Interviewer: The target is a cysteine peptidase family C39 domain-containing protein from Pseudomonadota. Its sequence, possibly one domain of the whole: MNFSLSLKRSLPVILQTEVAECGLACLAMVAGFHGHETDLGSLRRRFSVSLKGLSLLDLSRIASVLSLATRPVRIELNDLSKLQTPCILHWELRHYVVLEKVTAKGAYIHDPARGRRMV
The binder is a 63-residue miniprotein, which starts as: SNKIEPLTEDEAKFPGNPSDEEIEAFRRRHPKYYGKGRYVQVLAPIPKDASKEELEEFLKPFQ

Folding the sequences together gives this model.
């Protein structure tokens, strides 16, 4: 019975309160998907963020503190459908979003600034 | 066939919310990012305590 509950994992929508917090919001969403519930407020208290936000290196260090393994990589945009989801994208080199899934219609993301949308 | 590549140190340290000027300077250093959305940086967090099978399957596209 409880084994089917793994099919009920969902990717939460977590909205940022400041522009530079998009990386923390994305980590909170991915952690929540994996059952490691945390919120943006507690992450904000534990980890400082500069006005220019977090690098992927910063995010990898924070993820490790949260017991999450990571591997930062780059790919061609056309290969997004090959990624296991959820994963964090540095969208247009401007901000972080979480990739939920890719369909024939496009890529569904959870954007800390705008909520769930398709790109 | 997959073009999944590890990041250089300069790429990994690039800020999350840079200015427009910083993005353009970065693209000059890393031409693979020219063109809207041609290359994208990715991070895939997965629990360290995942089973070997779960970890292998989840990280497969990143190998």
């Amino acid at each position: 019975m409880n084994f089917s509950l793994s099919l009920k994992r969902s990717l939460p929508v977590i909205l940022q309160t400041e522009v530079a917090e998009c990386g923390l919001a994305c980590l909170a969403m991915v952690a929540g998907f994996h059952g490691h519930e945390t919120d943006l407020g507690s992450l904000r208290r534990r980890f400082s963020v500069s006005l220019k936000g977090l690098s992927l290196l910063d995010l990898s260090r924070i993820a490790s503190v949260l017991s999450l393994a990571t591997r930062p990589v780059r790919i061609e945009l056309n290969d997004l459908s090959k990624l296991q989801t959820p994963c964090i994208l540095h969208w247009e080199l401007r901000h972080y979003v979480v990739l939920e899934k890719v369909t024939a219609k496009g890529a569904y993301i959870h954007d800390p600034a705008r909520g769930r949308r398709m790109v | 066939s997959n073009k999944i590549e590890p990041l250089t140190e300069d790429e990994a340290k690039f800020p999350g919310n840079p200015s427009d000027e910083e993005i353009e300077a970065f693209r000059r250093r890393h031409p693979k990012y020219y063109g809207k959305g041609r290359y994208v940086q990715v991070l895939a967090p997965i629990p360290k305590d995942a089973s070997k099978e779960e970890l292998e399957e989840f990280l497969k596209p990143f190998q």
Nobody has collected binding data here; the structures and effects we discuss are all output from a structure prediction model.

Interviewer: Take aspartate in place of Phe26 first. Phe26 sits on the binder's second helix, its ring against the target's Leu93. Would you expect this mutant to bind less well than the current lead, which for now is the starting design?

Designer: Yes, weaker binding is predicted. Asp26 only grazes Leu93. The likely reason is that a small, charged side chain is a poor partner for a greasy leucine. The starting design stays the lead.

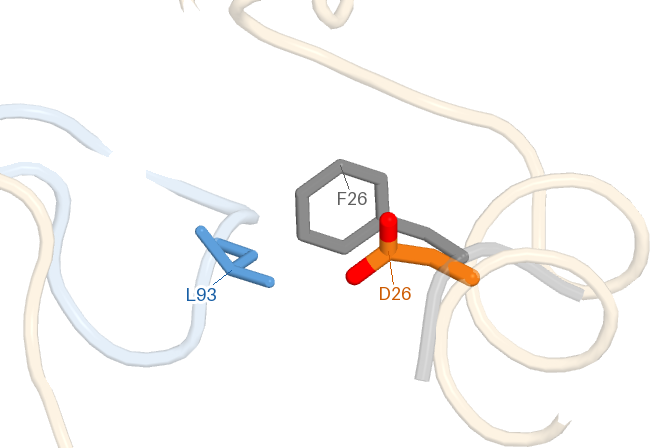
Aspartate (orange) in place of the binder's Phe26 (gray), beside the target's Leu93 (blue). Dashes in these pictures mark polar contacts in a single prediction; some don't hold up in repeat predictions, and the text doesn't count them.

Interviewer: Next, aspartate in place of Leu7, in the loop before the first helix. Leu7 packs against the target's Pro72, Val73 and Arg74. A colleague thinks this mutant binds more poorly than the current lead. Is that so?

Designer: Your colleague's view matches the prediction: binding is modelled as weaker. Asp7 keeps only a slight touch on Arg74 and leaves Pro72 and Val73. Opposite charges could attract here, but that apparently doesn't make up for the lost apolar packing. The lead is unchanged.

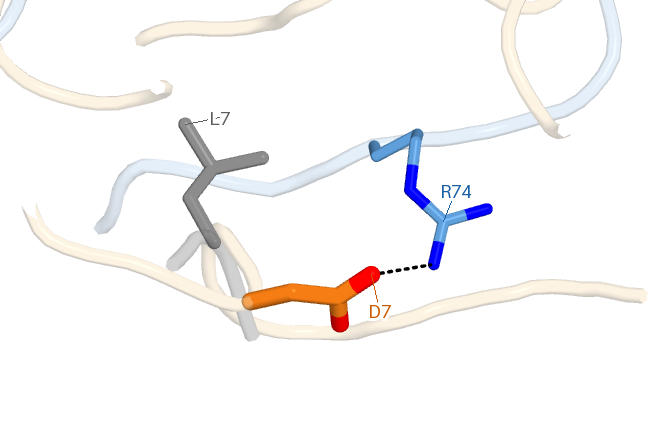
Aspartate in place of the binder's Leu7, near the target's Arg74, with the old binder laid onto the new pose.

Interviewer: Then leucine in place of Ile46, on the binder's strand. Ile46 pairs backbone to backbone with the target's Ala69 and packs on it too. Can this mutant out-bind the current lead?

Designer: No, the prediction is a tie. Leu46 keeps the pairing and also reaches Thr70 and Arg71. The two side chains are equally greasy and similar in size, which probably explains the small effect. The lead stays as it was.

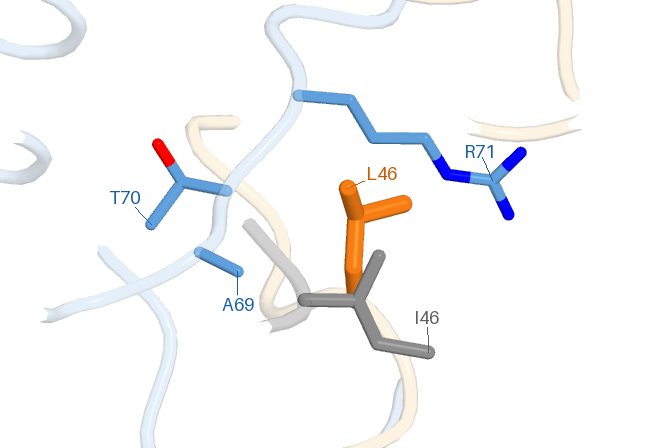
Leucine in place of the binder's Ile46, near the target's Ala69, Thr70 and Arg71, with the old binder laid onto the new pose.

Interviewer: Now isoleucine in place of Glu22, on the second helix, where the glutamate forms a salt bridge with the target's Lys52. What is your verdict: a help, a hindrance, or neither?

Designer: Neither, as far as the model can tell. The salt bridge goes, yet Ile22 still packs against Lys52, and the binder's Phe14 now packs on Leu93. Perhaps that packing offsets the lost charge pairing. The lead stands.

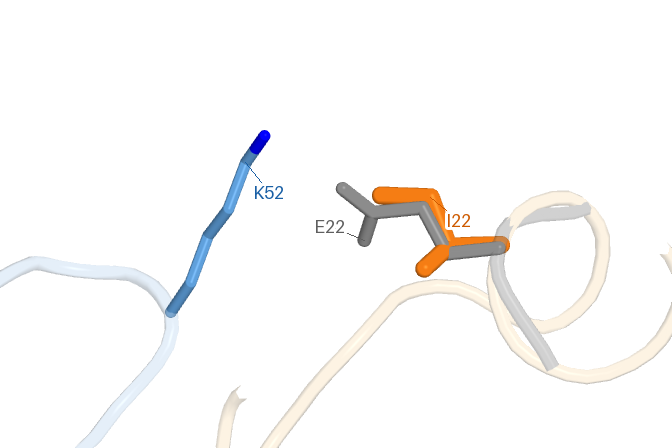
Isoleucine in place of the binder's Glu22, beside the target's Lys52.

Interviewer: Histidine in place of Tyr39 comes next. That tyrosine, on the strand, packs on the target's Arg74, Ile75 and Glu76, and hydrogen-bonds to Glu76. Would one anticipate poorer binding than the current lead's?

Designer: No, comparable binding is predicted. His39 loses the hydrogen bond but packs on the same three residues. It is still a flat aromatic ring, which may be what counts most here. The lead doesn't change.

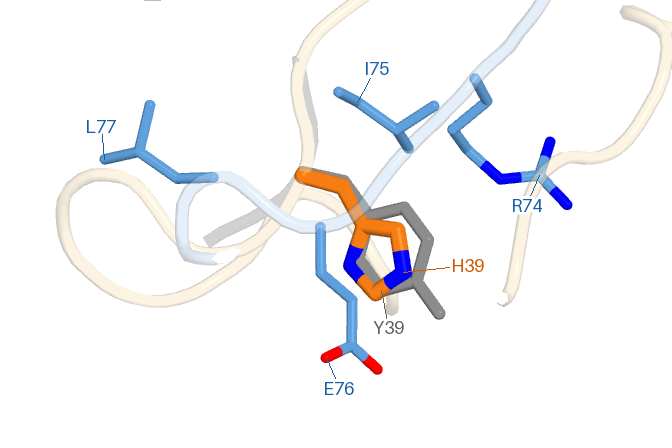
Histidine in place of the binder's Tyr39, near the target's Arg74, Ile75, Glu76 and Leu77.

Interviewer: What about isoleucine in place of Phe14, in the loop after the first helix? The phenylalanine packs on the target's His90. My colleague expects this mutant to bind more poorly than the current lead. Do you agree?

Designer: The model doesn't; it puts the two level. Ile14 makes only light contact with Ser55, Leu56, His90 and Leu93. The replacement is still apolar, and the ring's packing on His90 seems to contribute little. The lead is kept.

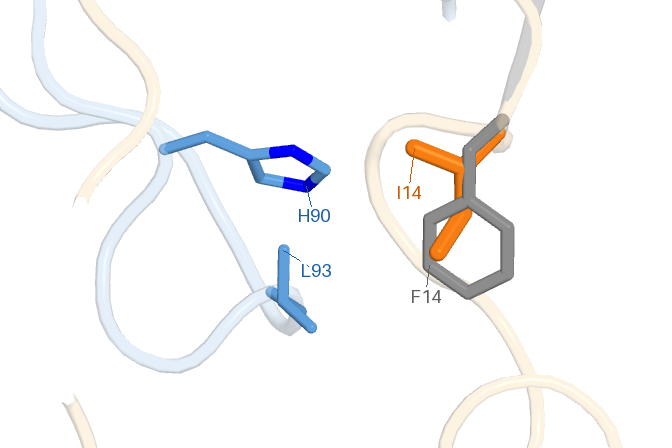
Isoleucine in place of the binder's Phe14, near the target's His90 and Leu93.

Interviewer: Arginine in place of Lys36, then, in the loop leading into the strand. The lysine just brushes the target's Leu77. Can the mutant beat the current lead?

Designer: No, it is predicted to tie. Arg36 has no steady contact with the target at all. One positive side chain replaces another at the edge of the interface, so little was at stake. The same lead goes on.

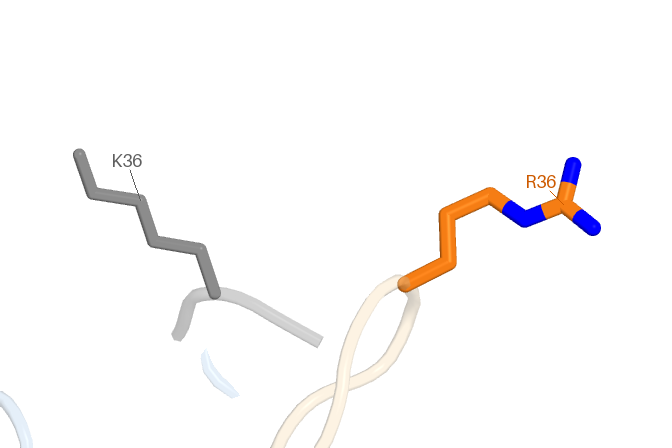
Arginine in place of the binder's Lys36, with the old binder laid onto the new pose and no target residue close enough to be drawn.

Interviewer: Phenylalanine in place of Gln41, mid-strand. The glutamine packs on the target's Leu56 and Leu93, and binds His90 through both backbone and side chain. Help, hindrance or neither?

Designer: Neither, by the prediction. Phe41 packs on Leu56, Leu93 and Arg74 and keeps the backbone bond to His90, but not the side-chain one. Elsewhere, the binder's Glu11 no longer packs on Arg74. Added greasy contact may be cancelling those losses. The lead still has Gln41.

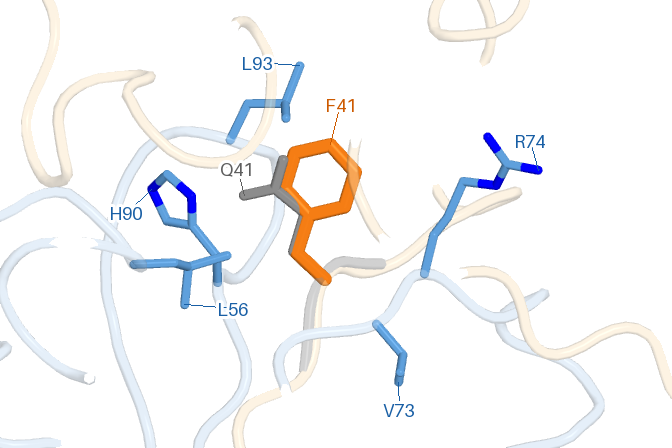
Phenylalanine in place of the binder's Gln41, near the target's Leu56, Val73, Arg74, His90 and Leu93.

Interviewer: Same position, but proline in place of Gln41. The same contacts are at stake. Would you anticipate weaker binding than the current lead's?

Designer: No, better binding is predicted. Pro41 keeps the backbone bond to His90 and packs on His90 and Leu93, while the side-chain hydrogen bond disappears. Nearby, Val40 shifts from Ile75 to Leu77 and Leu89. The contacts don't clearly account for the gain; proline's stiffness may help hold the strand in shape. This replacement is carried forward, so the current lead now has Pro41.

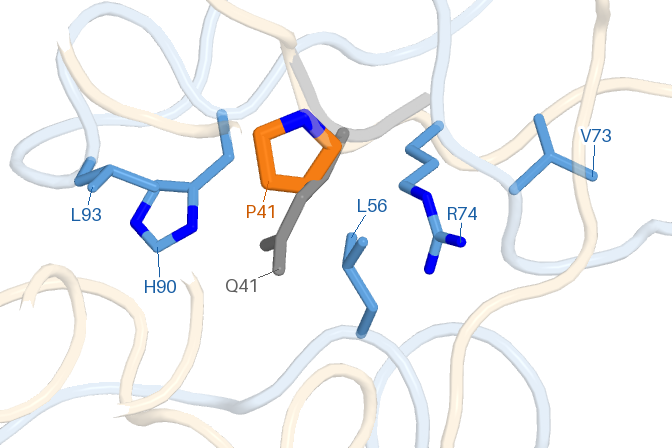
Proline in place of the binder's Gln41, near the target's Leu56, Val73, Arg74, His90 and Leu93.

Interviewer: On that lead, glutamate in place of Asp20, at the second helix. The aspartate forms a salt bridge with the target's Arg94. Is it true, as my colleague supposes, that this mutant binds more poorly?

Designer: Not according to the model, which finds binding comparable. Glu20 forms the same salt bridge. The negative charge is retained and the side chain is only slightly longer, so a small effect makes sense. Asp20 stays in the lead.

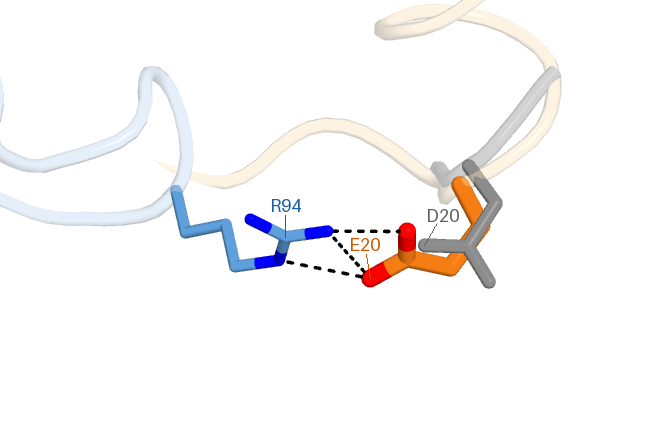
Glutamate in place of the binder's Asp20, beside the target's Arg94.

Interviewer: Leucine in place of Pro45, near the end of the strand. In the current lead, the proline packs on the target's Gln84. Can this mutant out-bind it?

Designer: Yes, it is predicted to. Leu45 packs against Val30, Leu68, Thr70, Cys87 and Ile88, and the binder's Phe62 now packs on Arg71 and Val73. A larger, flexible apolar side chain probably suits this mostly greasy patch. The replacement is kept: the current lead now has Pro41 and Leu45.

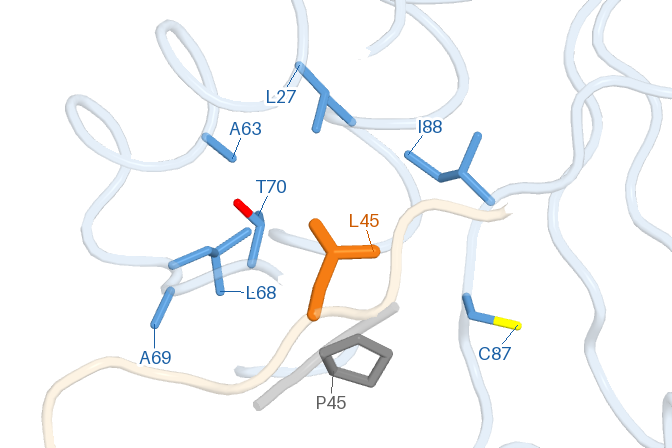
Leucine in place of the binder's Pro45, near the target's Leu27, Ala63, Leu68, Ala69, Thr70, Cys87 and Ile88.

Interviewer: Threonine in place of Lys48, just past the strand. The lysine packs on the target's Ser64, Ser67, Leu68 and Ala69, its side chain hydrogen-bonds to Ser64, and its backbone pairs with Ser67. Your verdict?

Designer: Neither help nor hindrance is predicted. Thr48 gives up Ser64 but keeps the backbone pairing, and its side chain bonds to the backbone of Ser67. One polar contact seems to stand in for another. The lead keeps Lys48.

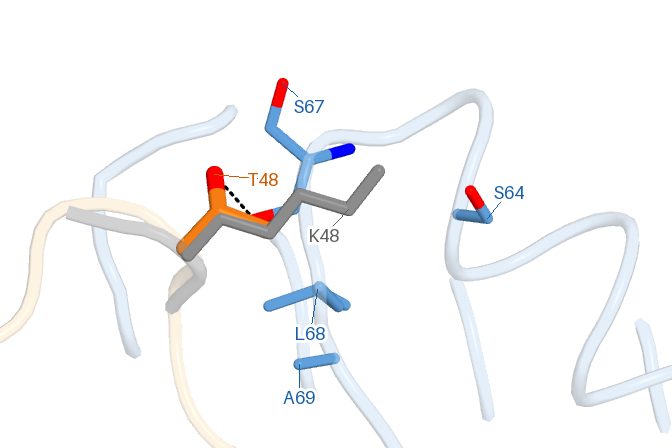
Threonine in place of the binder's Lys48, near the target's Ser64, Ser67, Leu68 and Ala69.

Interviewer: Phenylalanine in place of Leu43, mid-strand. The leucine packs on the target's Leu59, Ser60, Thr70 and Pro72, and its backbone pairs with Ile88. Would the mutant bind less well than the current lead?

Designer: Yes, much less well, by the prediction. Yet Phe43 keeps those contacts and adds Leu56, Ala63 and Ile88, so the contacts don't explain the drop. The ring may simply be too bulky for a tightly packed spot. Leu43 stays.

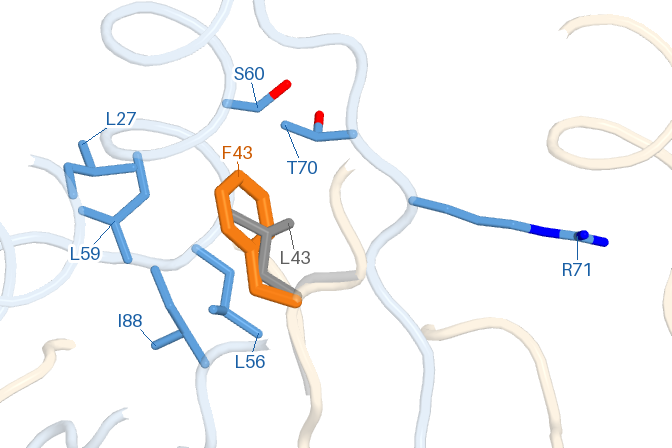
Phenylalanine in place of the binder's Leu43, near the target's Leu27, Leu56, Leu59, Ser60, Thr70, Arg71 and Ile88.

Interviewer: Back to position 45, with arginine in place of Leu45, which packs on Val30, Leu68, Thr70, Cys87 and Ile88 of the target. My colleague thinks this binds more poorly than the current lead. Your opinion?

Designer: The model sides with your colleague: weaker binding is predicted. Arg45 only skims His34, Ala69, Thr70, Gln84 and Pro86, and the binder's Lys48 loses its side-chain bonds to Ser64. A charged side chain is likely a bad match for that apolar patch. Leu45 remains.

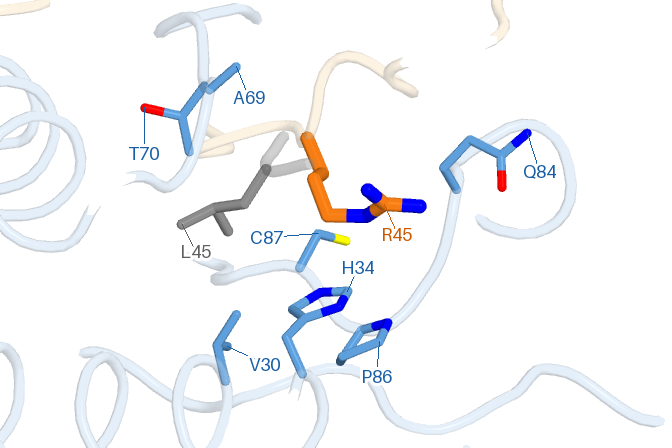
Arginine in place of the binder's Leu45, near the target's Val30, His34, Ala69, Thr70, Gln84, Pro86 and Cys87.

Interviewer: And phenylalanine in place of Tyr39? In the current lead, the tyrosine packs on the target's Arg74, Ile75 and Glu76, with no hydrogen bond to Glu76. Can this mutant do better?

Designer: No, a tie is predicted. Phe39 packs on the same residues. Only the hydroxyl is gone, and it was making no recorded bond to the target, so there was little to lose. Tyr39 stays.

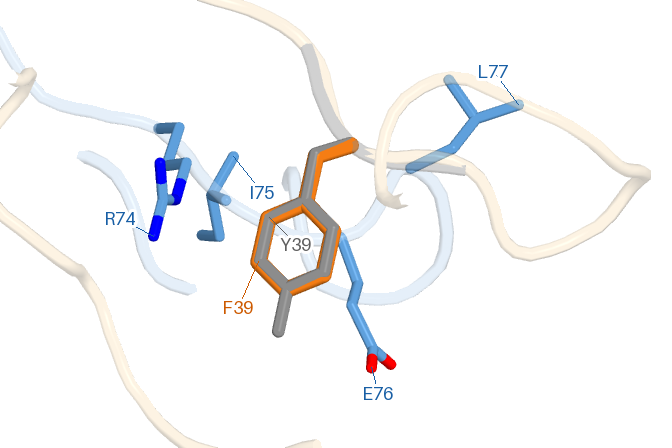
Phenylalanine in place of the binder's Tyr39, near the target's Arg74, Ile75, Glu76 and Leu77.

Interviewer: Tyrosine in place of Ala44, also on the strand. The alanine's contact is a backbone pairing with the target's Arg71. A help, a hindrance, or neither?

Designer: A hindrance, the model predicts. Tyr44 keeps the pairing, packs on Leu83, Gln84 and Cys87, and its side chain bonds to the backbone of Gln84. But the binder's Leu45 no longer packs on Leu68 and Cys87. The added bulk may be disturbing that neighbour. The lead retains Ala44.

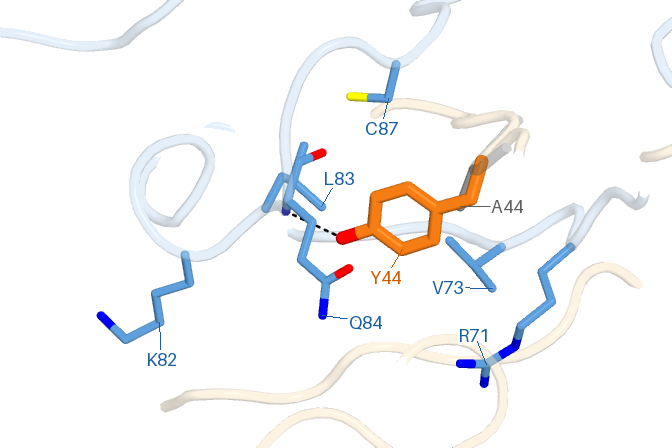
Tyrosine in place of the binder's Ala44, near the target's Arg71, Val73, Lys82, Leu83, Gln84 and Cys87.

Interviewer: Aspartate in place of Asn17, in the loop before the second helix. The asparagine packs on the target's Val19, pairs with Lys52 through its backbone, and its side chain bonds to the backbone of Arg94. Would you anticipate weaker binding than the current lead's?

Designer: No, about the same is predicted. Asp17 loses Val19 and the Arg94 bond but keeps the backbone pairing and now packs on Lys52. Attraction between opposite charges may make up the difference. Asn17 stays.

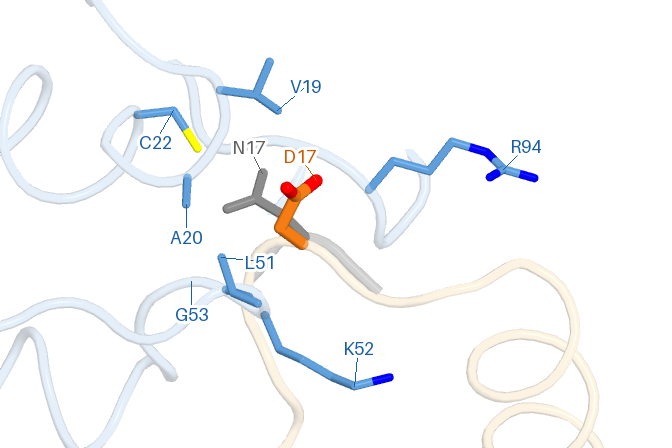
Aspartate in place of the binder's Asn17, near the target's Val19, Ala20, Cys22, Leu51, Lys52, Gly53 and Arg94.

Interviewer: Where does that leave the best design?

Designer: It is the starting binder with proline in place of Gln41 and leucine in place of Pro45, and it is predicted to bind far better than the start. The full sequence: SNKIEPLTEDEAKFPGNPSDEEIEAFRRRHPKYYGKGRYVPVLALIPKDASKEELEEFLKPFQ

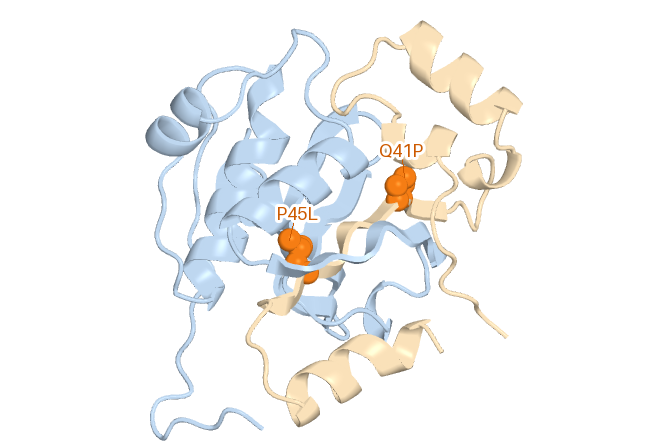
The whole complex, with the target in pale blue, the binder in pale orange, and the side chains at positions 41 and 45 as orange spheres.

Interviewer: So what does this target want from a binder?

Designer: The predictions favor a strand paired along the target's own strands, with apolar side chains facing its greasy surface. Position 45 carries much of that: leucine is favored over proline, and arginine is disfavored. At 41, proline is favored over glutamine, while phenylalanine merely matched glutamine; why proline helps remains uncertain.

Size matters beside them. The predictions favor leucine over phenylalanine at 43 and alanine over tyrosine at 44, even though the larger side chains gain contacts. More contact isn't automatically better.

Away from the strand, positions 7 and 26 want apolar side chains, leucine and phenylalanine here; aspartate is disfavored at both.

Other places look forgiving. Position 39 accepts tyrosine, histidine or phenylalanine, and 46 takes isoleucine or leucine. Either acid at 20 can pair with the target's Arg94. The single swaps tried at 14, 17, 22, 36 and 48 changed little. Glu5 and Glu11 form modelled salt bridges with the target's Arg74, but neither was varied, so their importance is open.

Above all, avoid putting charge into the apolar patches, or bulk where the strand already fits closely.